Engineering an antibody Fv against NsrR

The antibody covers a mostly polar patch of helices and loops on the bacterial transcriptional regulator NsrR. Aspartates, lysines and an arginine mingle there with a glutamine, an asparagine, a tyrosine and small side chains.

Target sequence: MHLTSYTDYALRTLIYLGTQKNDNTLARIKEISEIYKVSTNHMSKVVYELGQIGLISTVRGKNGGIKLAKDPADINIGAVVRKTENLHIVECFDKENNMCIISPACNLKFTLNKALQAYLSVLDQYTLADVISNSDELLDIFRSHDRQV

Starting heavy and light variable domains: VH: DVQLQESGPSLVKPSQTLSLTCSVTGDSVSNNFWSWIRKFPGNRLEYMGYVHPDGRTYYNPSLKSRISITRDTSKNQYYLDLNSVTTEDTATYYCANRALDYWGQGTLVTVSA VL: DIVLTQSPATLSVTPGNSVSLSCRASQSSSENLHWYQQKSHESPRLLIKYVDVLESGIPSRFSGSGSGTDFTLSINSVETEDFGMYFCQQTRKNLYTFGGGTKLEIK

Folding the sequences together gives this model.
Amino acid sequence: MHLTSYTDYALRTLIYLGTQKNDNTLARIKEISEIYKVSTNHMSKVVYELGQIGLISTVRGKNGGIKLAKDPADINIGAVVRKTENLHIVECFDKENNMCIISPACNLKFTLNKALQAYLSVLDQYTLADVISNSDELLDIFRSHDRQV
Amino acid sequence: DVQLQESGPSLVKPSQTLSLTCSVTGDSVSNNFWSWIRKFPGNRLEYMGYVHPDGRTYYNPSLKSRISITRDTSKNQYYLDLNSVTTEDTATYYCANRALDYWGQGTLVTVSA
Amino acid sequence: DIVLTQSPATLSVTPGNSVSLSCRASQSSSENLHWYQQKSHESPRLLIKYVDVLESGIPSRFSGSGSGTDFTLSINSVETEDFGMYFCQQTRKNLYTFGGGTKLEIK
């Protein structure tokens, strides 16, 4: 099972920003793009969407950049995935009689929805703070990639 | 299918330590966040704290000096110890996961002389 | 600390009618606001998480809304099984606090 590219880099961006311990330190899109080896255009779209859903804020100006808009402990991983993924697979199984017409496919879709809900239930136990609890190790990894690349 | 079951005394004397056990089935106690919640007479709920999968704990500041949450992975159980209880600690105690989508049945603990 | 104030304390309703329950936070909750039901002699049951996400297995007549400091639980066409206590909860910064509850009772 694969997350969309958007969700994957959204979570990675949040992890990177969450490891920045100095509130006065802002990250730049180019910096994050270089660490994760993704185009600046792609990362710009990810950052824009994260701003739209209220998870990051932008500081304008010469020394501007981006930072988390919420405390890492206030960012639930399940909630992020619900906002960044299209999870409407089950809307097709609303009260429509069409579900009865394609009974075998409907049963599989219902089973997959149950699996999706279990997956999201596990993610609901975790905040960004929990995911970055090894922030010193993550920072070392980010710093080594920044120097070599 | 995760199931949680509280066990322990139903009566505790003031100044003693209230000790409760939560038995976990359907999950490993080391794989999740496990919490204690209590409901006072009059329907007021209080979140008491949790233990992280890595063993670290979070406690409600109002209970910080009195509370301990521990676990035993070999028994697949986690525990509540609440020190120096008073009659104001009379409540129904629940074990649950952190997101509170799985709850035990609850156990009433009365603190009285 | 974020104080949650629920109103009304008691709400009497005839089955079939719709109701709304209010939860006010002393500070912005950052969408970390959840709703629970507790019937007599039962454990609390999660209904809605993160303002408006319906928990799996909860009937669609339940819905949540709100932002900032003002949040609402709505029950469309109340059924007899819905009577009991309703609590809001916030989980901002691991400071988990509950509202005082609203009792939903038959009129």

The structures and the effects of mutations described here are all computed from models of the interface, not measured. Numbering is sequential along each chain; antibody residues are marked heavy or light, and unmarked residues belong to NsrR.

Initially, the heavy chain meets S121, Q125, Y126 and D130, while the light chain covers D124 and residues from K70 to K83. Each mutant is made from the reference, the best design so far, and compared with it.

The first mutant is heavy N97->Y + light Y50->R. Heavy N97, in CDR-H3, hydrogen-bonds to and rests against Q125; light Y50, in CDR-L2, hydrogen-bonds to N76 and lies against N76 and A79. The pair ranks far worse. No reliable binding pose emerges, so crowding at Q125 and misplaced charge near A79 are only possible explanations.

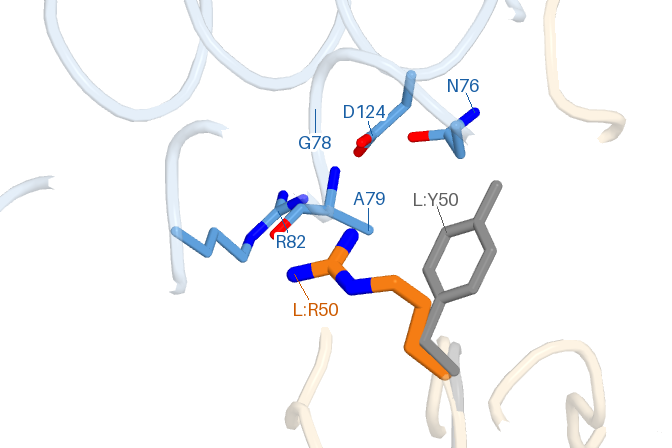
Light Y50->R is overlaid on the earlier pose near N76, A79, R82 and D124, with the old side chain gray, the new one orange and target residues blue. Each close-up shows one of several predicted models, with close polar atoms joined by dashes; the description keeps to bonds found in a majority of the models.

Light N94->D changes a CDR-L3 residue with no steady target contact. The result is a large predicted loss. The Fv cannot be placed with confidence, and the original contacts do not explain why.

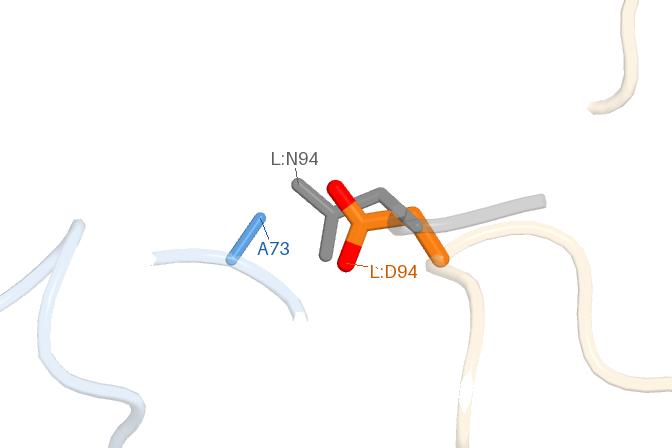
Light N94->D is shown beside A73.

Heavy R56->H alters a CDR-H2 residue that just grazes S133. It is predicted to be deleterious. The pose becomes uncertain; the arginine's charge may suit this aspartate-rich surface from a distance.

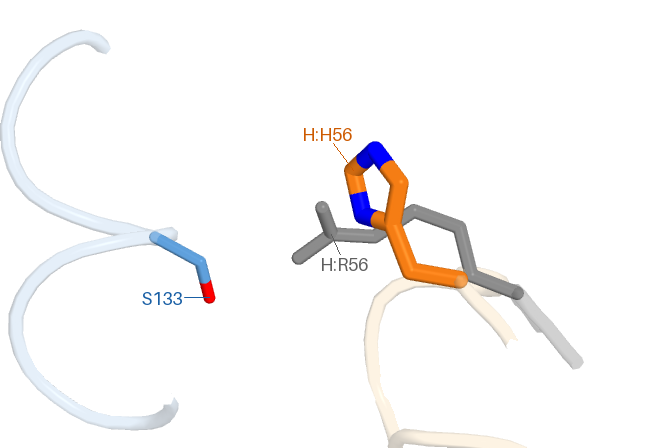
Heavy R56->H is shown beside S133.

Light S30->P + light N32->V changes CDR-L1, where the serine lies against K70 and bonds to it through its own backbone, and the asparagine hydrogen-bonds to the D74 backbone. This mutant is expected to hurt. It has no dependable pose, but proline lacks a backbone NH and valine lacks a polar side chain, so either could disrupt these bonds.

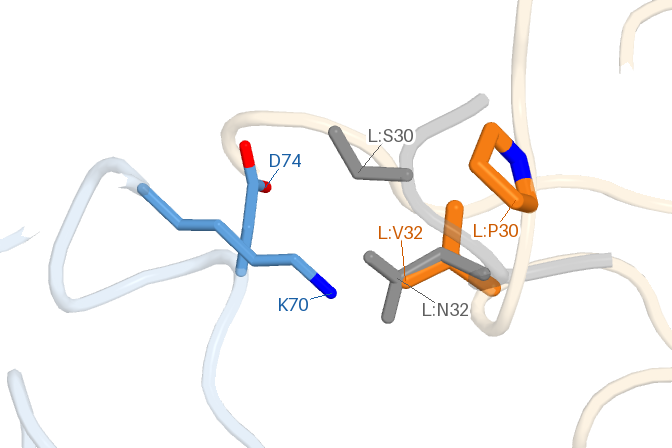
Light S30->P + light N32->V is shown with K70 and D74.

Heavy N97->S shortens the side chain that hydrogen-bonds to Q125. It ranks worse, with no settled pose. Serine may be too short to reproduce the amide's contact.

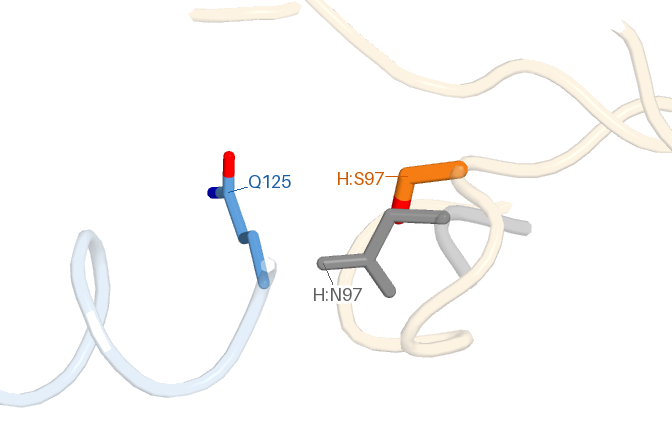
Heavy N97->S is shown beside Q125.

Heavy F33->L + heavy R56->I replaces the CDR-H1 ring lying against Q125, Y126 and D130, along with the arginine near S133. A large predicted loss follows, and the placement is unreliable. Leucine may not match the ring's broad packing face, although the second mutation could also contribute.

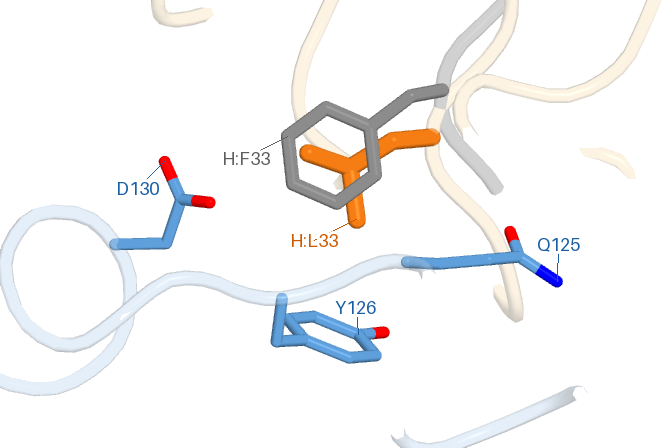
Heavy F33->L is shown with Q125, Y126 and D130.

Light Y50->F removes the hydroxyl from the ring that hydrogen-bonds to N76 and covers N76 and A79. It ranks far better and becomes the reference. The hydrogen bond disappears, the packing stays, and light E31 gains a salt bridge with K70. The ring seems to be what this site needs, consistent with the earlier arginine mutant; the hydroxyl may cost more to strip of water than its bond repays.

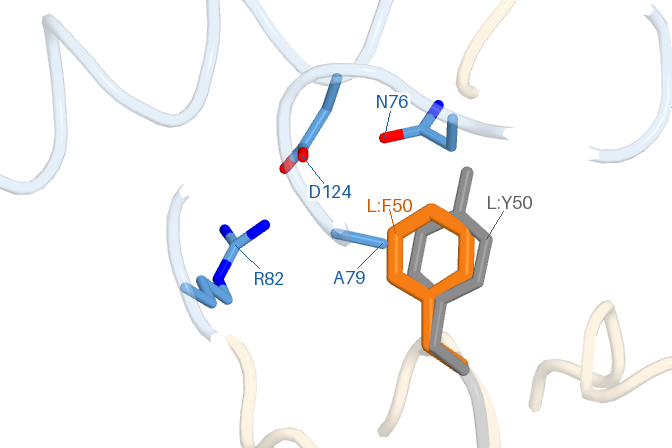
Light Y50->F is shown with N76, A79, R82 and D124.

Heavy F33->R + heavy R98->S replaces the ring over Q125, Y126 and D130, plus the CDR-H3 arginine that hydrogen-bonds to Q125 and forms a salt bridge with D130. The combination is predicted to be strongly deleterious. No trustworthy pose results. Removing both ring and salt bridge probably undermines the heavy chain's hold, and a relocated arginine apparently cannot compensate.

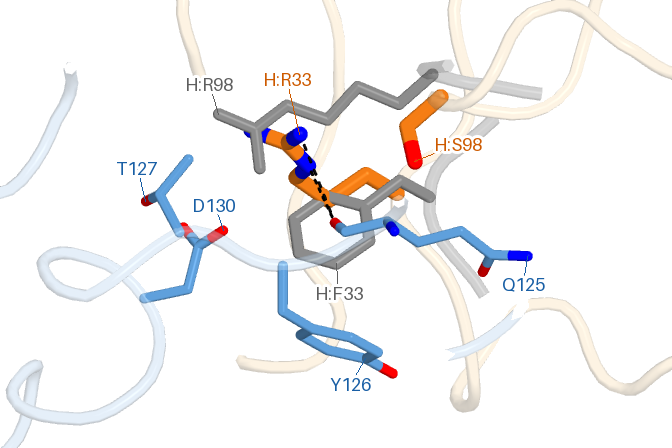
Heavy F33->R + heavy R98->S is shown with Q125, Y126, T127 and D130.

Heavy Y58->F removes a hydroxyl from a CDR-H2 residue with no lasting target contact. It is predicted to be neutral and is not kept. The new ring also stays clear of NsrR. The bridge from light E31 to K70 disappears, suggesting that it contributes little.

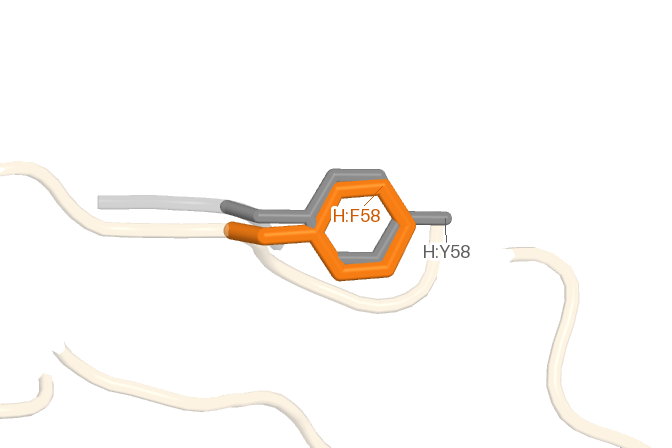
Heavy Y58->F is shown with no target residue close enough to draw.

Heavy Y50->R + light T91->V changes residues in CDR-H2 and CDR-L3, neither in steady contact with NsrR. This is a predicted gain, and both mutations enter the reference. Heavy R50 makes no steady contact, light V91 brushes D74, and light F50 now also packs against D124. Meanwhile, light R92 loses its packing and salt bridge with D74, and light E31 its bridge with K70. A small shift in seating may explain the gain, but neither mutation can be credited alone.

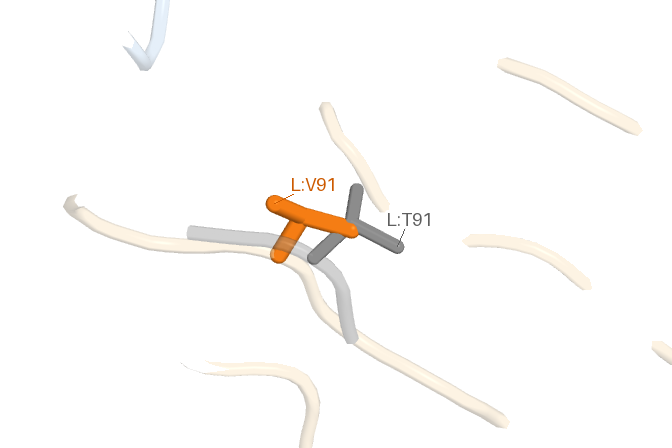
Light T91->V is shown with no target residue close enough to draw.

Heavy P53->Y + light N94->L changes a CDR-H2 proline that skims Y126 and an asparagine now just touching A73 and D74. The mutant ranks far worse. Its pose is unresolved; the bulky tyrosine might crowd the interface, or either mutation might reshape its loop.

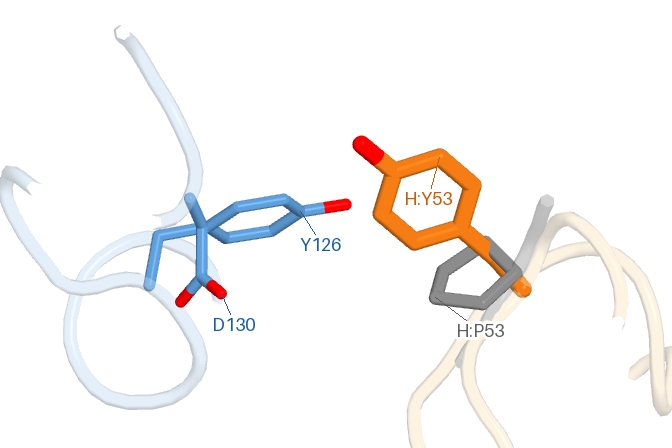
Heavy P53->Y is overlaid on the earlier pose near Y126 and D130.

Heavy R98->K + light S30->N replaces the arginine bonded to D130 and the Q125 backbone, and the serine contacting K70. The pair is expected to help, and becomes the reference. Heavy K98 keeps both interactions and restores a hydrogen bond from its own backbone to Q125, while light N30 has no steady contact. Lysine may fit better while preserving the charge, though the two mutations are not tested separately.

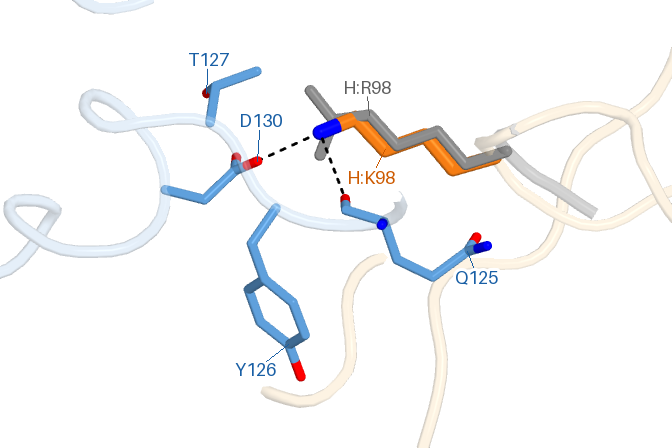
Heavy R98->K is shown with Q125, Y126, T127 and D130.

Heavy N31->D adds negative charge at a CDR-H1 position that grazes Y126. It ranks about the same, so the reference stands. Aspartate makes the same glancing contact, probably too peripheral to matter.

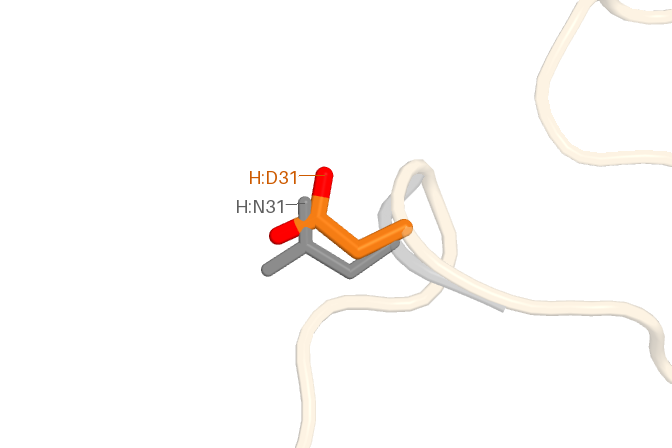
Heavy N31->D is shown with no target residue close enough to draw.

Heavy H52->K + light N94->D replaces a CDR-H2 histidine in marginal contact with D130 and the asparagine brushing A73. The predicted effect is neutral, and neither is kept. The lysine forms no steady bridge to D130, and the aspartate still brushes A73. Light N94->D alone gives a large predicted loss in the starting design, so its effect appears to depend on the surrounding sequence.

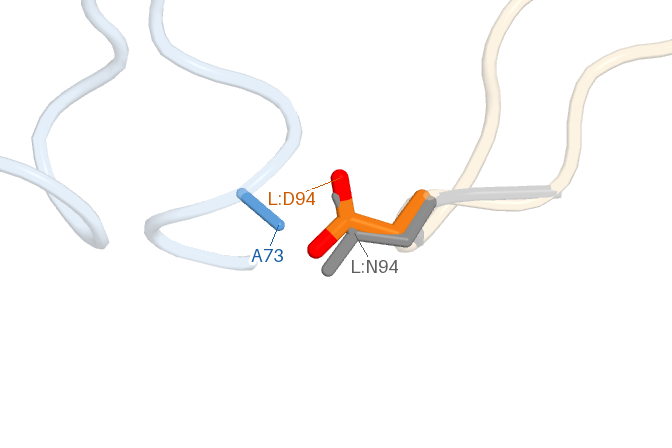
Light N94->D is shown next to A73.

Heavy Y58->F + light N94->D revisits the tyrosine lacking steady contact and the asparagine at the edge of A73. No real change is predicted, and the reference is retained. Contacts at both positions stay as they were, again suggesting that this background tolerates the aspartate.

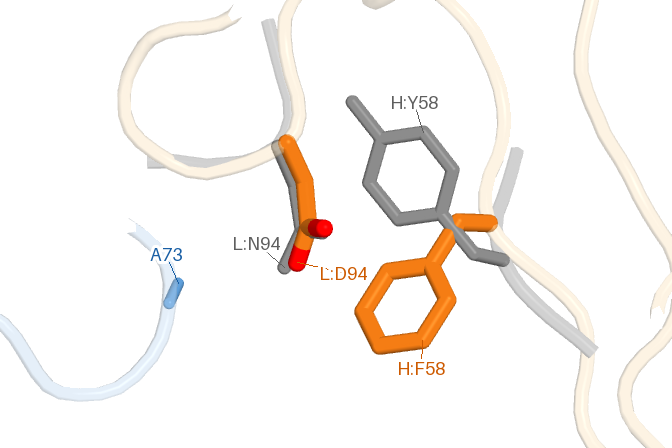
Heavy Y58->F + light N94->D is shown with A73.

The best design overall carries heavy Y50->R + heavy R98->K + light S30->N + light Y50->F + light T91->V. It ranks far better than the start, and its interface is predicted with moderate confidence.

Final sequence: VH: DVQLQESGPSLVKPSQTLSLTCSVTGDSVSNNFWSWIRKFPGNRLEYMGRVHPDGRTYYNPSLKSRISITRDTSKNQYYLDLNSVTTEDTATYYCANKALDYWGQGTLVTVSA VL: DIVLTQSPATLSVTPGNSVSLSCRASQSSNENLHWYQQKSHESPRLLIKFVDVLESGIPSRFSGSGSGTDFTLSINSVETEDFGMYFCQQVRKNLYTFGGGTKLEIK

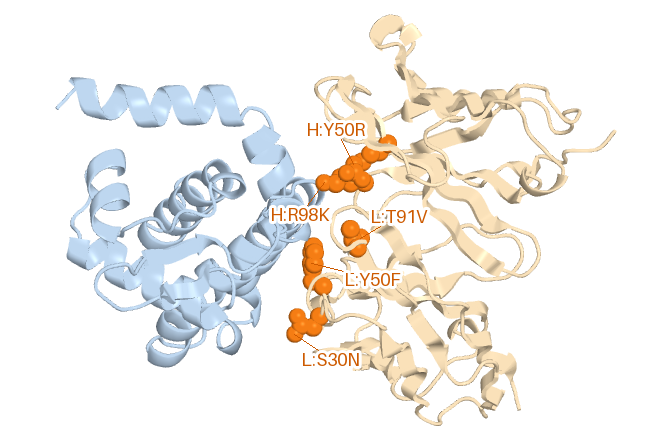
The final complex shows NsrR in pale blue and the Fv in pale orange, with side chains that differ from the start as orange spheres.

On the heavy chain, the predictions favor an aromatic ring at position 33 against Q125, Y126 and D130, and a positive side chain at 98 paired with D130. The backbones of heavy K98 and heavy A99 hydrogen-bond to Q125, and heavy D101 bonds to S121.

On the light chain, the clearest preference is phenylalanine at 50, over N76, A79 and D124. Around it, light E31 and light K49 supply opposite charges to K83 and D124, and light V53 offers a nonpolar surface to R82. Light N32 and the backbone of light K93 hydrogen-bond to D74, whereas contacts with K70 and the salt bridge to D74 appear dispensable.

The predictions discourage replacing heavy N97 or heavy R56 and, on evidence from paired mutations only, removing the heavy F33 ring, putting charge at light 50, enlarging heavy P53, or placing proline and valine at light 30 and 32. They favor conservative changes that preserve ring packing, the hydrogen bonds to Q125 and a positive charge beside D130.